The target was a bacterial N-acetyltransferase.

Target sequence: MDKHDEPIVYLTRVDIDQEELQRLFEAARGRRKVDFRPVLERSFTWVTAHARDQLVGFVNVAWDGGVHFFLLDTTVHPGWQRRGIGTRLVRNALDACRGAGEWIHVDFEPELTSFYHRAGFGPVAAAAIARIQ

Starting binder sequence: RISLADLLENLIFQFEILMRRFERMKRNPGGIDPESAKRELIDDLEDFGALFEMFIRALEKAARQ

Predicted structure:
């Protein structure tokens, strides 16, 4: 079987079966997340990646209802990694946001700096986060 | 699940991505990295092409009903 010839379809804002999304999270992250239906109802957009009937990738774009956006939960099925799917998910998400606001933010581990730079993110003077749990 | 309307809206979106890339190429034919520019164009064409085929299949199915 030749997976590098498998066409991948990228879709925005299509309805996602909750169980299917949770299986993707479990496969990629080792655990399920909270119910994403309320999350997606508040999201600006999201992008899914499909190999035939299988959901193999996902990214979410949260927003404040105005001009600030957050790229969250970039997830690629482990069996489909290192094929550029993550990059294409993020690029599709950025293109969906183009013209709709001013800034989109992302948090990432330092080893992903080149990945997000290639996707169009640049440095900021400062950023900070705090745990709220 | 994925409606014909959803597919059409997404096809229009992917076409807009291609159009923006073509306009950038017209303004700056060399780009910063020619190999990177080729790869990005191929990616955009592949995204559009895969969705276009899916849309055709959905239309054929609807036409039979």

All structures and outcomes here were computed rather than measured, so each verdict on binding is a prediction drawn from a score of the modeled interface.

The first variant changed the binder's N to T at position 10, R to A at position 21 and E to K at position 40, and was predicted to bind far worse than the start. In the first helix, binder N10 had rested against target L11 and hydrogen-bonded to target T12, including its backbone. The variant could not be placed reliably on the target, and no single substitution could be blamed. The starting design remained the incumbent, the best so far.

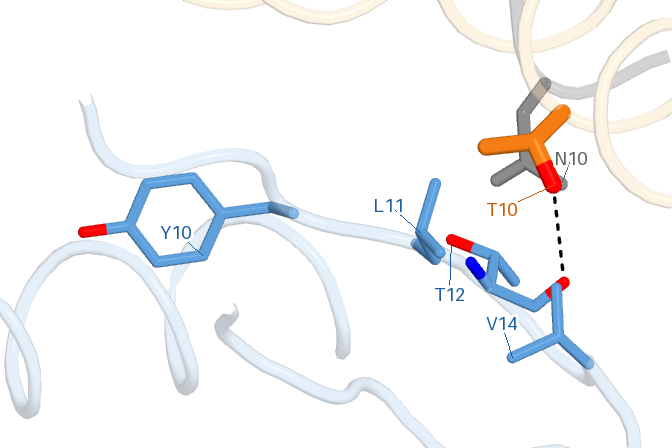
N to T at binder position 10, with the old side chain in gray, the new one in orange and target Y10, L11, T12 and V14 in blue. Only one of the repeated predictions is pictured each time, with dashes for its possible hydrogen bonds; the description keeps to bonds found in a majority of the models.

Substituting E to D at position 40 and L to V at position 51, both in the second helix, was predicted to strengthen binding. Binder E40 had only grazed target R91, whereas the shorter D40 packed against it and formed a salt bridge. Binder V51 kept target L11 but gave up V9, while binder A50 gained contact with that valine and binder M54 with that leucine. Either substitution could have been responsible, and both were carried forward.

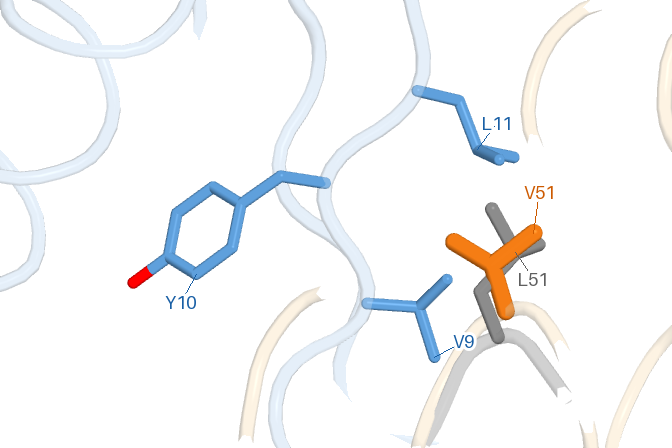
L to V at binder position 51, beside target V9, Y10 and L11.

N to E at position 10 was predicted to be strongly deleterious. Binder E10 retained the hydrogen bonds to target T12 and the packing against L11, although binder M54 lost touch with that leucine. These contacts hardly explain so large a drop; placing a charge against the target's strand may have been costly. The incumbent kept N10.

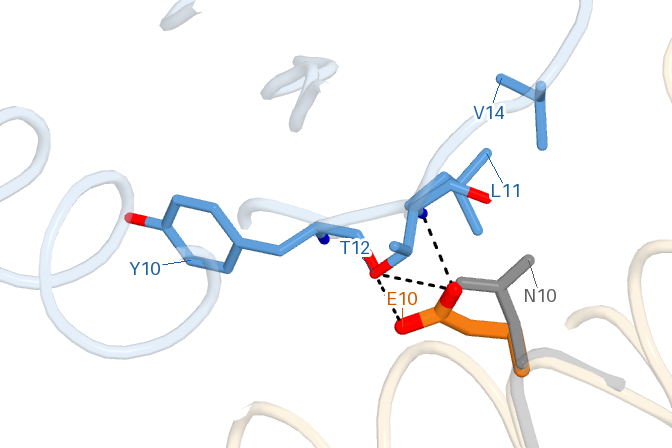
N to E at binder position 10, beside target Y10, L11, T12 and V14.

A variant with D to F at position 6 and E to A at position 46 was inferior by the score. Binder F6 added contact with target R13 to that with V14, but binder A46 could not keep the salt bridge to target R88. Binder D44 switched from target R91 to R88, and binder D43 also lost its bridge to R91. Disrupted charge pairing plausibly outweighed the added packing.

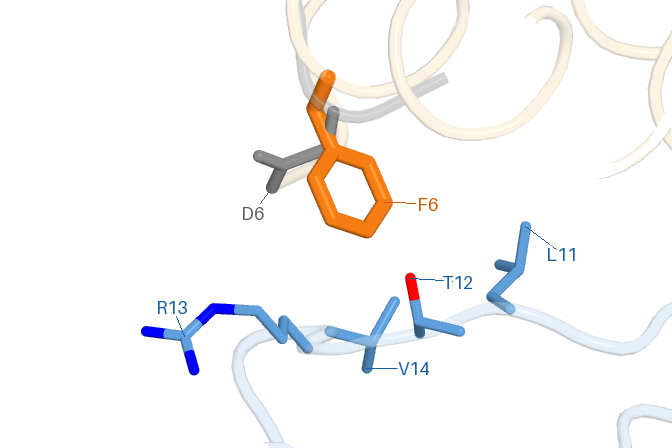
D to F at binder position 6, near target L11, T12, R13 and V14.

Together, L to M at position 7 and D to E at position 43 were predicted to be neutral. Binder L7 had only brushed target L11, so it had little to lose. Binder E43 kept the packing and backbone hydrogen bond with target R88 and the salt bridge with R91, but no longer paired its charge with R88. Neither substitution was kept.

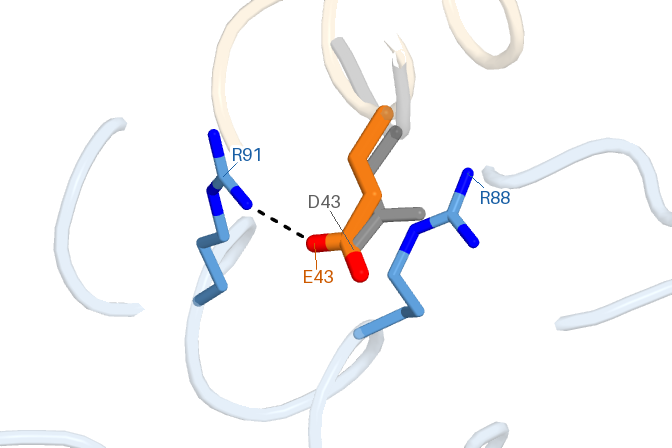
D to E at binder position 43, with target R88 and R91.

R to K at position 21 left predicted binding about the same. Binder K21 formed a salt bridge with target D95 yet remained close to the positive target R91. Meanwhile, binder Q14 moved its hydrogen bond from target N92 to the backbone of Y10, and binder N10 lost its bond to the side chain of target T12. Gains and losses apparently canceled, and the incumbent stood.

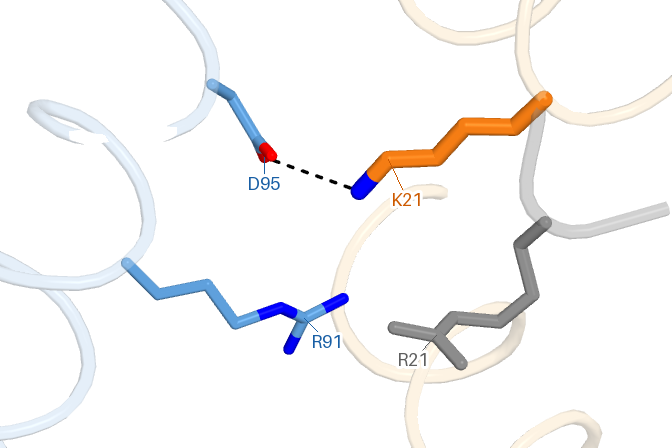
R to K at binder position 21, with target R91 and D95.

With N to Q at position 10, the binder was predicted to bind more weakly. The longer amide still reached the backbone of target T12 but missed its side chain, and binder D6 and M54 lost their packing against target V14 and L11, respectively. Since glutamate had also fared badly, the shorter reach of asparagine seemed to suit this strand.

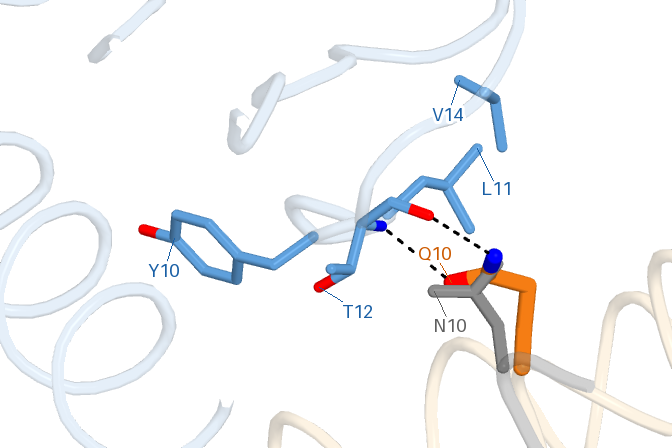
N to Q at binder position 10, beside target Y10, L11, T12 and V14.

Changing F to D at position 13 and R to A at position 20 was predicted to weaken binding. The ring of binder F13 had spanned target T12 on the strand and D95 and A96 on the helix, whereas neither new residue held a lasting contact. Binder R20 had been marginal, so the likelier cause was replacing that ring with a short acid near the negative target D95.

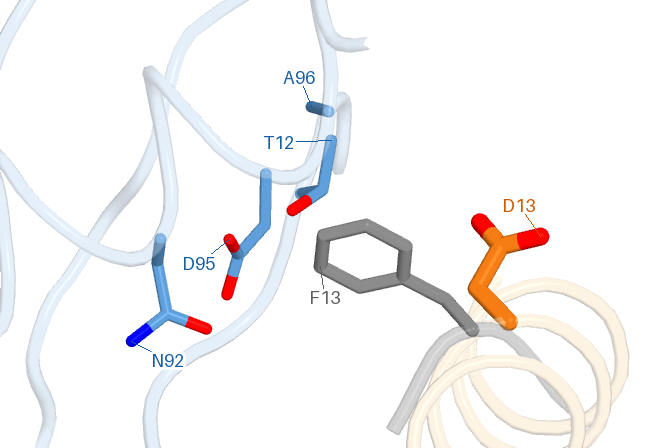
F to D at binder position 13, facing target T12, N92, D95 and A96.

The combination of F to E at position 13, D to E at position 43 and A to M at position 50 was far inferior by the score. Binder E13 traded the ring's packing for a hydrogen bond to target T12, and binder M50 touched target V9 as alanine had. Binder positions 43 and 46 lost their salt bridges to target R88, and binder Q14 and D47 their hydrogen bonds to target N92. E43 had appeared in a neutral variant, which cast more suspicion on the other substitutions.

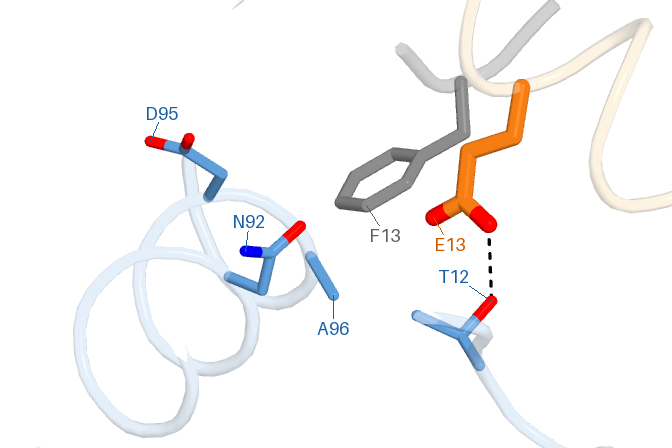
F to E at binder position 13, facing target T12, N92, D95 and A96.

The predicted effect of F to L at position 13 with E to D at position 46 was neutral. Binder L13 packed only against target T12, and binder D46 scarcely reached target R88. A new hydrogen bond from binder R20 to the backbone of target D95 may have compensated. The variant was not adopted, but it suggested that the aromatic ring was dispensable.

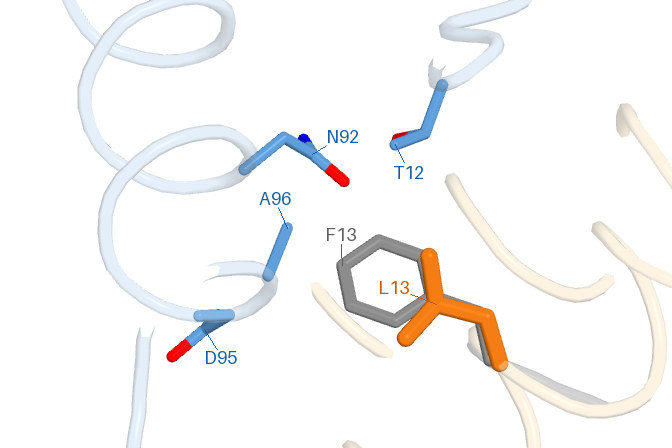
F to L at binder position 13, facing target T12, N92, D95 and A96.

Pairing R to K at position 20 with A to I at position 50 was predicted to be deleterious. Binder K20 merely skimmed target R98, and the bulkier binder I50 found no partner beyond target V9. Binder D43 and E46 lost salt bridges to target R91 and R88, respectively, perhaps because the branched isoleucine displaced the second helix.

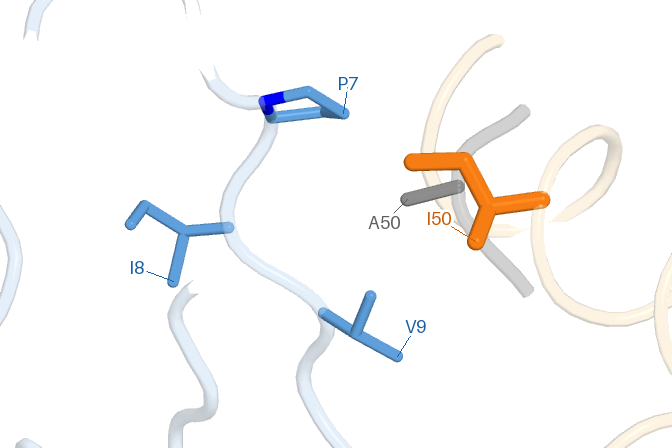
A to I at binder position 50, near target P7, I8 and V9.

A variant carrying F to M at position 13 and Q to N at position 14 was predicted to bind worse. Binder M13 retained only target T12, much as leucine had in a neutral variant. Binder N14 lost the hydrogen bond to target N92, so the shortened amide was a plausible cause, though it was not tested alone.

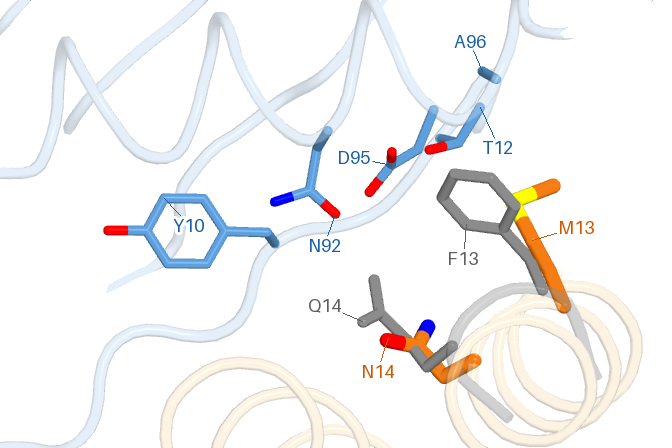
F to M at binder position 13 and Q to N at position 14, with target Y10, T12, N92, D95 and A96.

Q to E at position 14 with R to Y at position 20 was inferior to the incumbent by the score. Binder Y20 lay against target R98, but binder E14 made only glancing contact with target Y10 and N92, and binder F13 slipped off target T12. Glutamate matches glutamine in length but lacks its hydrogen-bond donor, which may have mattered here.

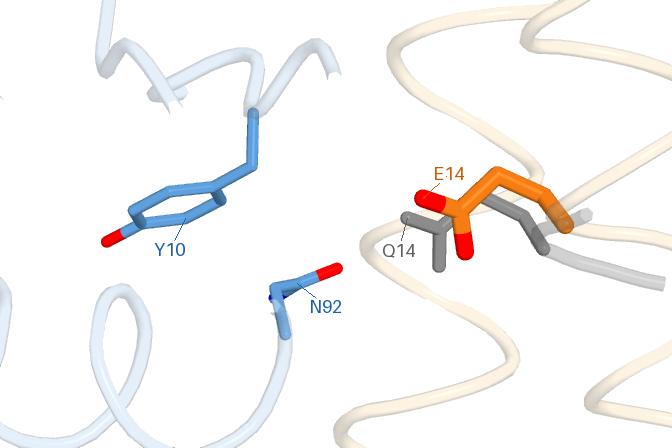
Q to E at binder position 14, with target Y10 and N92.

Substituting I to V at position 2, F to N at position 13 and D to E at position 44 was predicted to weaken binding. In the binder's loop, V2 preserved the packing against target L11 and V14. Binder N13 and E44, however, had no stable partners, forfeiting the ring's contacts and a salt bridge to target R91. Those losses offered the more likely explanation.

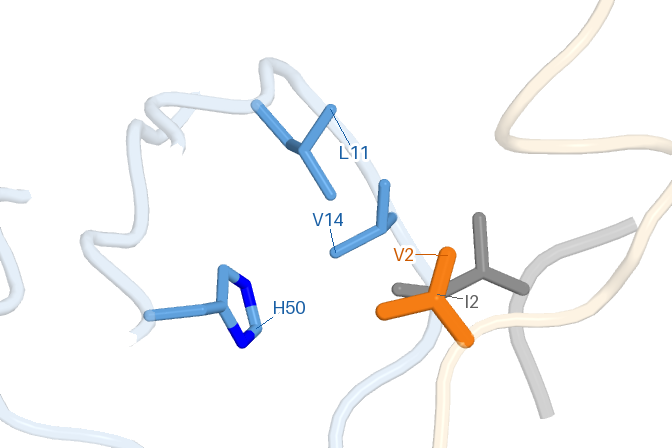
I to V at binder position 2, near target L11, V14 and H50.

With D to L at position 43, the binder was predicted to bind more tightly. Binder L43 gave up the salt bridges to target R88 and R91, kept the backbone hydrogen bond to R88 and packed against both arginines. Arginine has a hydrocarbon stem beneath its charged tip, and leucine probably covered these stems while neighboring binder acids satisfied the charges. This variant became the incumbent.

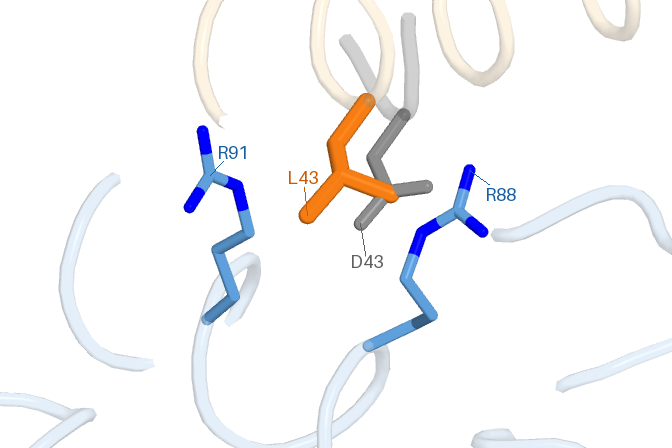
D to L at binder position 43, with target R88 and R91.

The combination of F to Q at position 13, R to K at position 21 and D to S at position 44 was predicted to be beneficial. Binder Q13 hydrogen-bonded to target T12, and binder Q14 shifted from target N92 to the backbone of Y10. Binder S44 gave up a salt bridge to target R91 but removed a negative charge near target D95, which now paired with binder K21. Because K21 alone had been neutral, the substitutions may have cooperated. All three were carried forward.

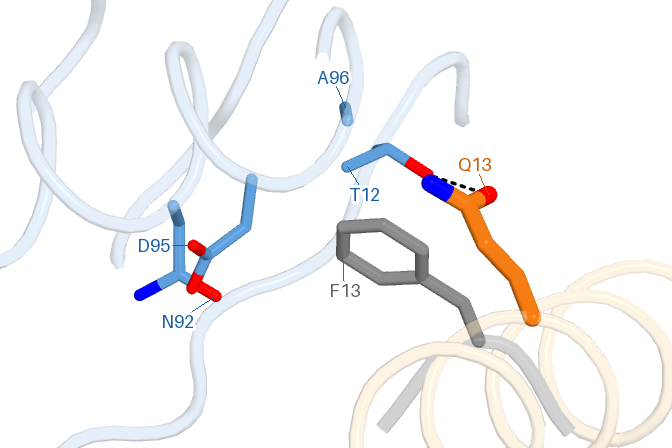
F to Q at binder position 13, facing target T12, N92, D95 and A96.

E to R at position 9 was predicted to be neutral. Binder E9 had lacked a lasting contact, while R9 hydrogen-bonded to the backbones of target T12 and R13 and to the threonine's side chain. The contacts do not explain why this brought no gain, and the substitution was not kept.

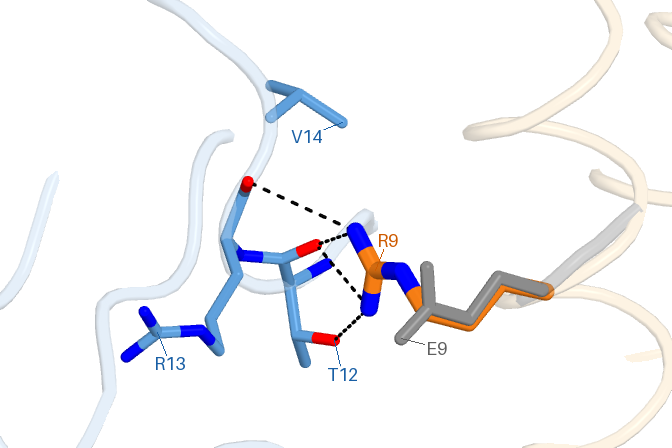
E to R at binder position 9, beside target T12, R13 and V14.

The best design overall therefore carried Q13, K21, D40, L43, S44 and V51, and was predicted to bind far better than the start, with a confidently modeled interface.

Final binder sequence: RISLADLLENLIQQFEILMRKFERMKRNPGGIDPESAKRDLILSLEDFGAVFEMFIRALEKAARQ

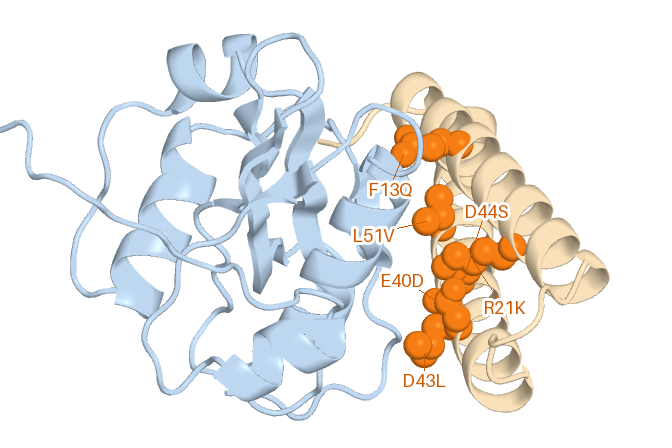
The final complex, with the target in pale blue, the binder in pale orange and the side chains that differ from the start as orange spheres.

Along the target strand from V9 to T12, the predictions favored neutral amides of the right length: binder N10 and Q13 bonding to target T12, and binder Q14 to the backbone of target Y10. Hydrophobic binder residues I2, L7, A50, V51 and M54 covered target V9 and L11. Against the target helix, the predictions favored leucine at binder position 43, lying on target R88 and R91, with binder acids D40, E46 and D47 pairing with those arginines. The best design met target D95 with binder I17 and K21 and an uncharged residue at position 44.

The clearest thing to avoid was lengthening binder N10 to glutamine or glutamate. Acids at binder positions 13 or 14, shorter amides there, and bulk at position 50 were also disfavored, although each was tried only alongside other substitutions. Extra hydrogen bonds did not by themselves improve predicted binding, which seemed to depend more on matching each side chain's length and charge to its surroundings.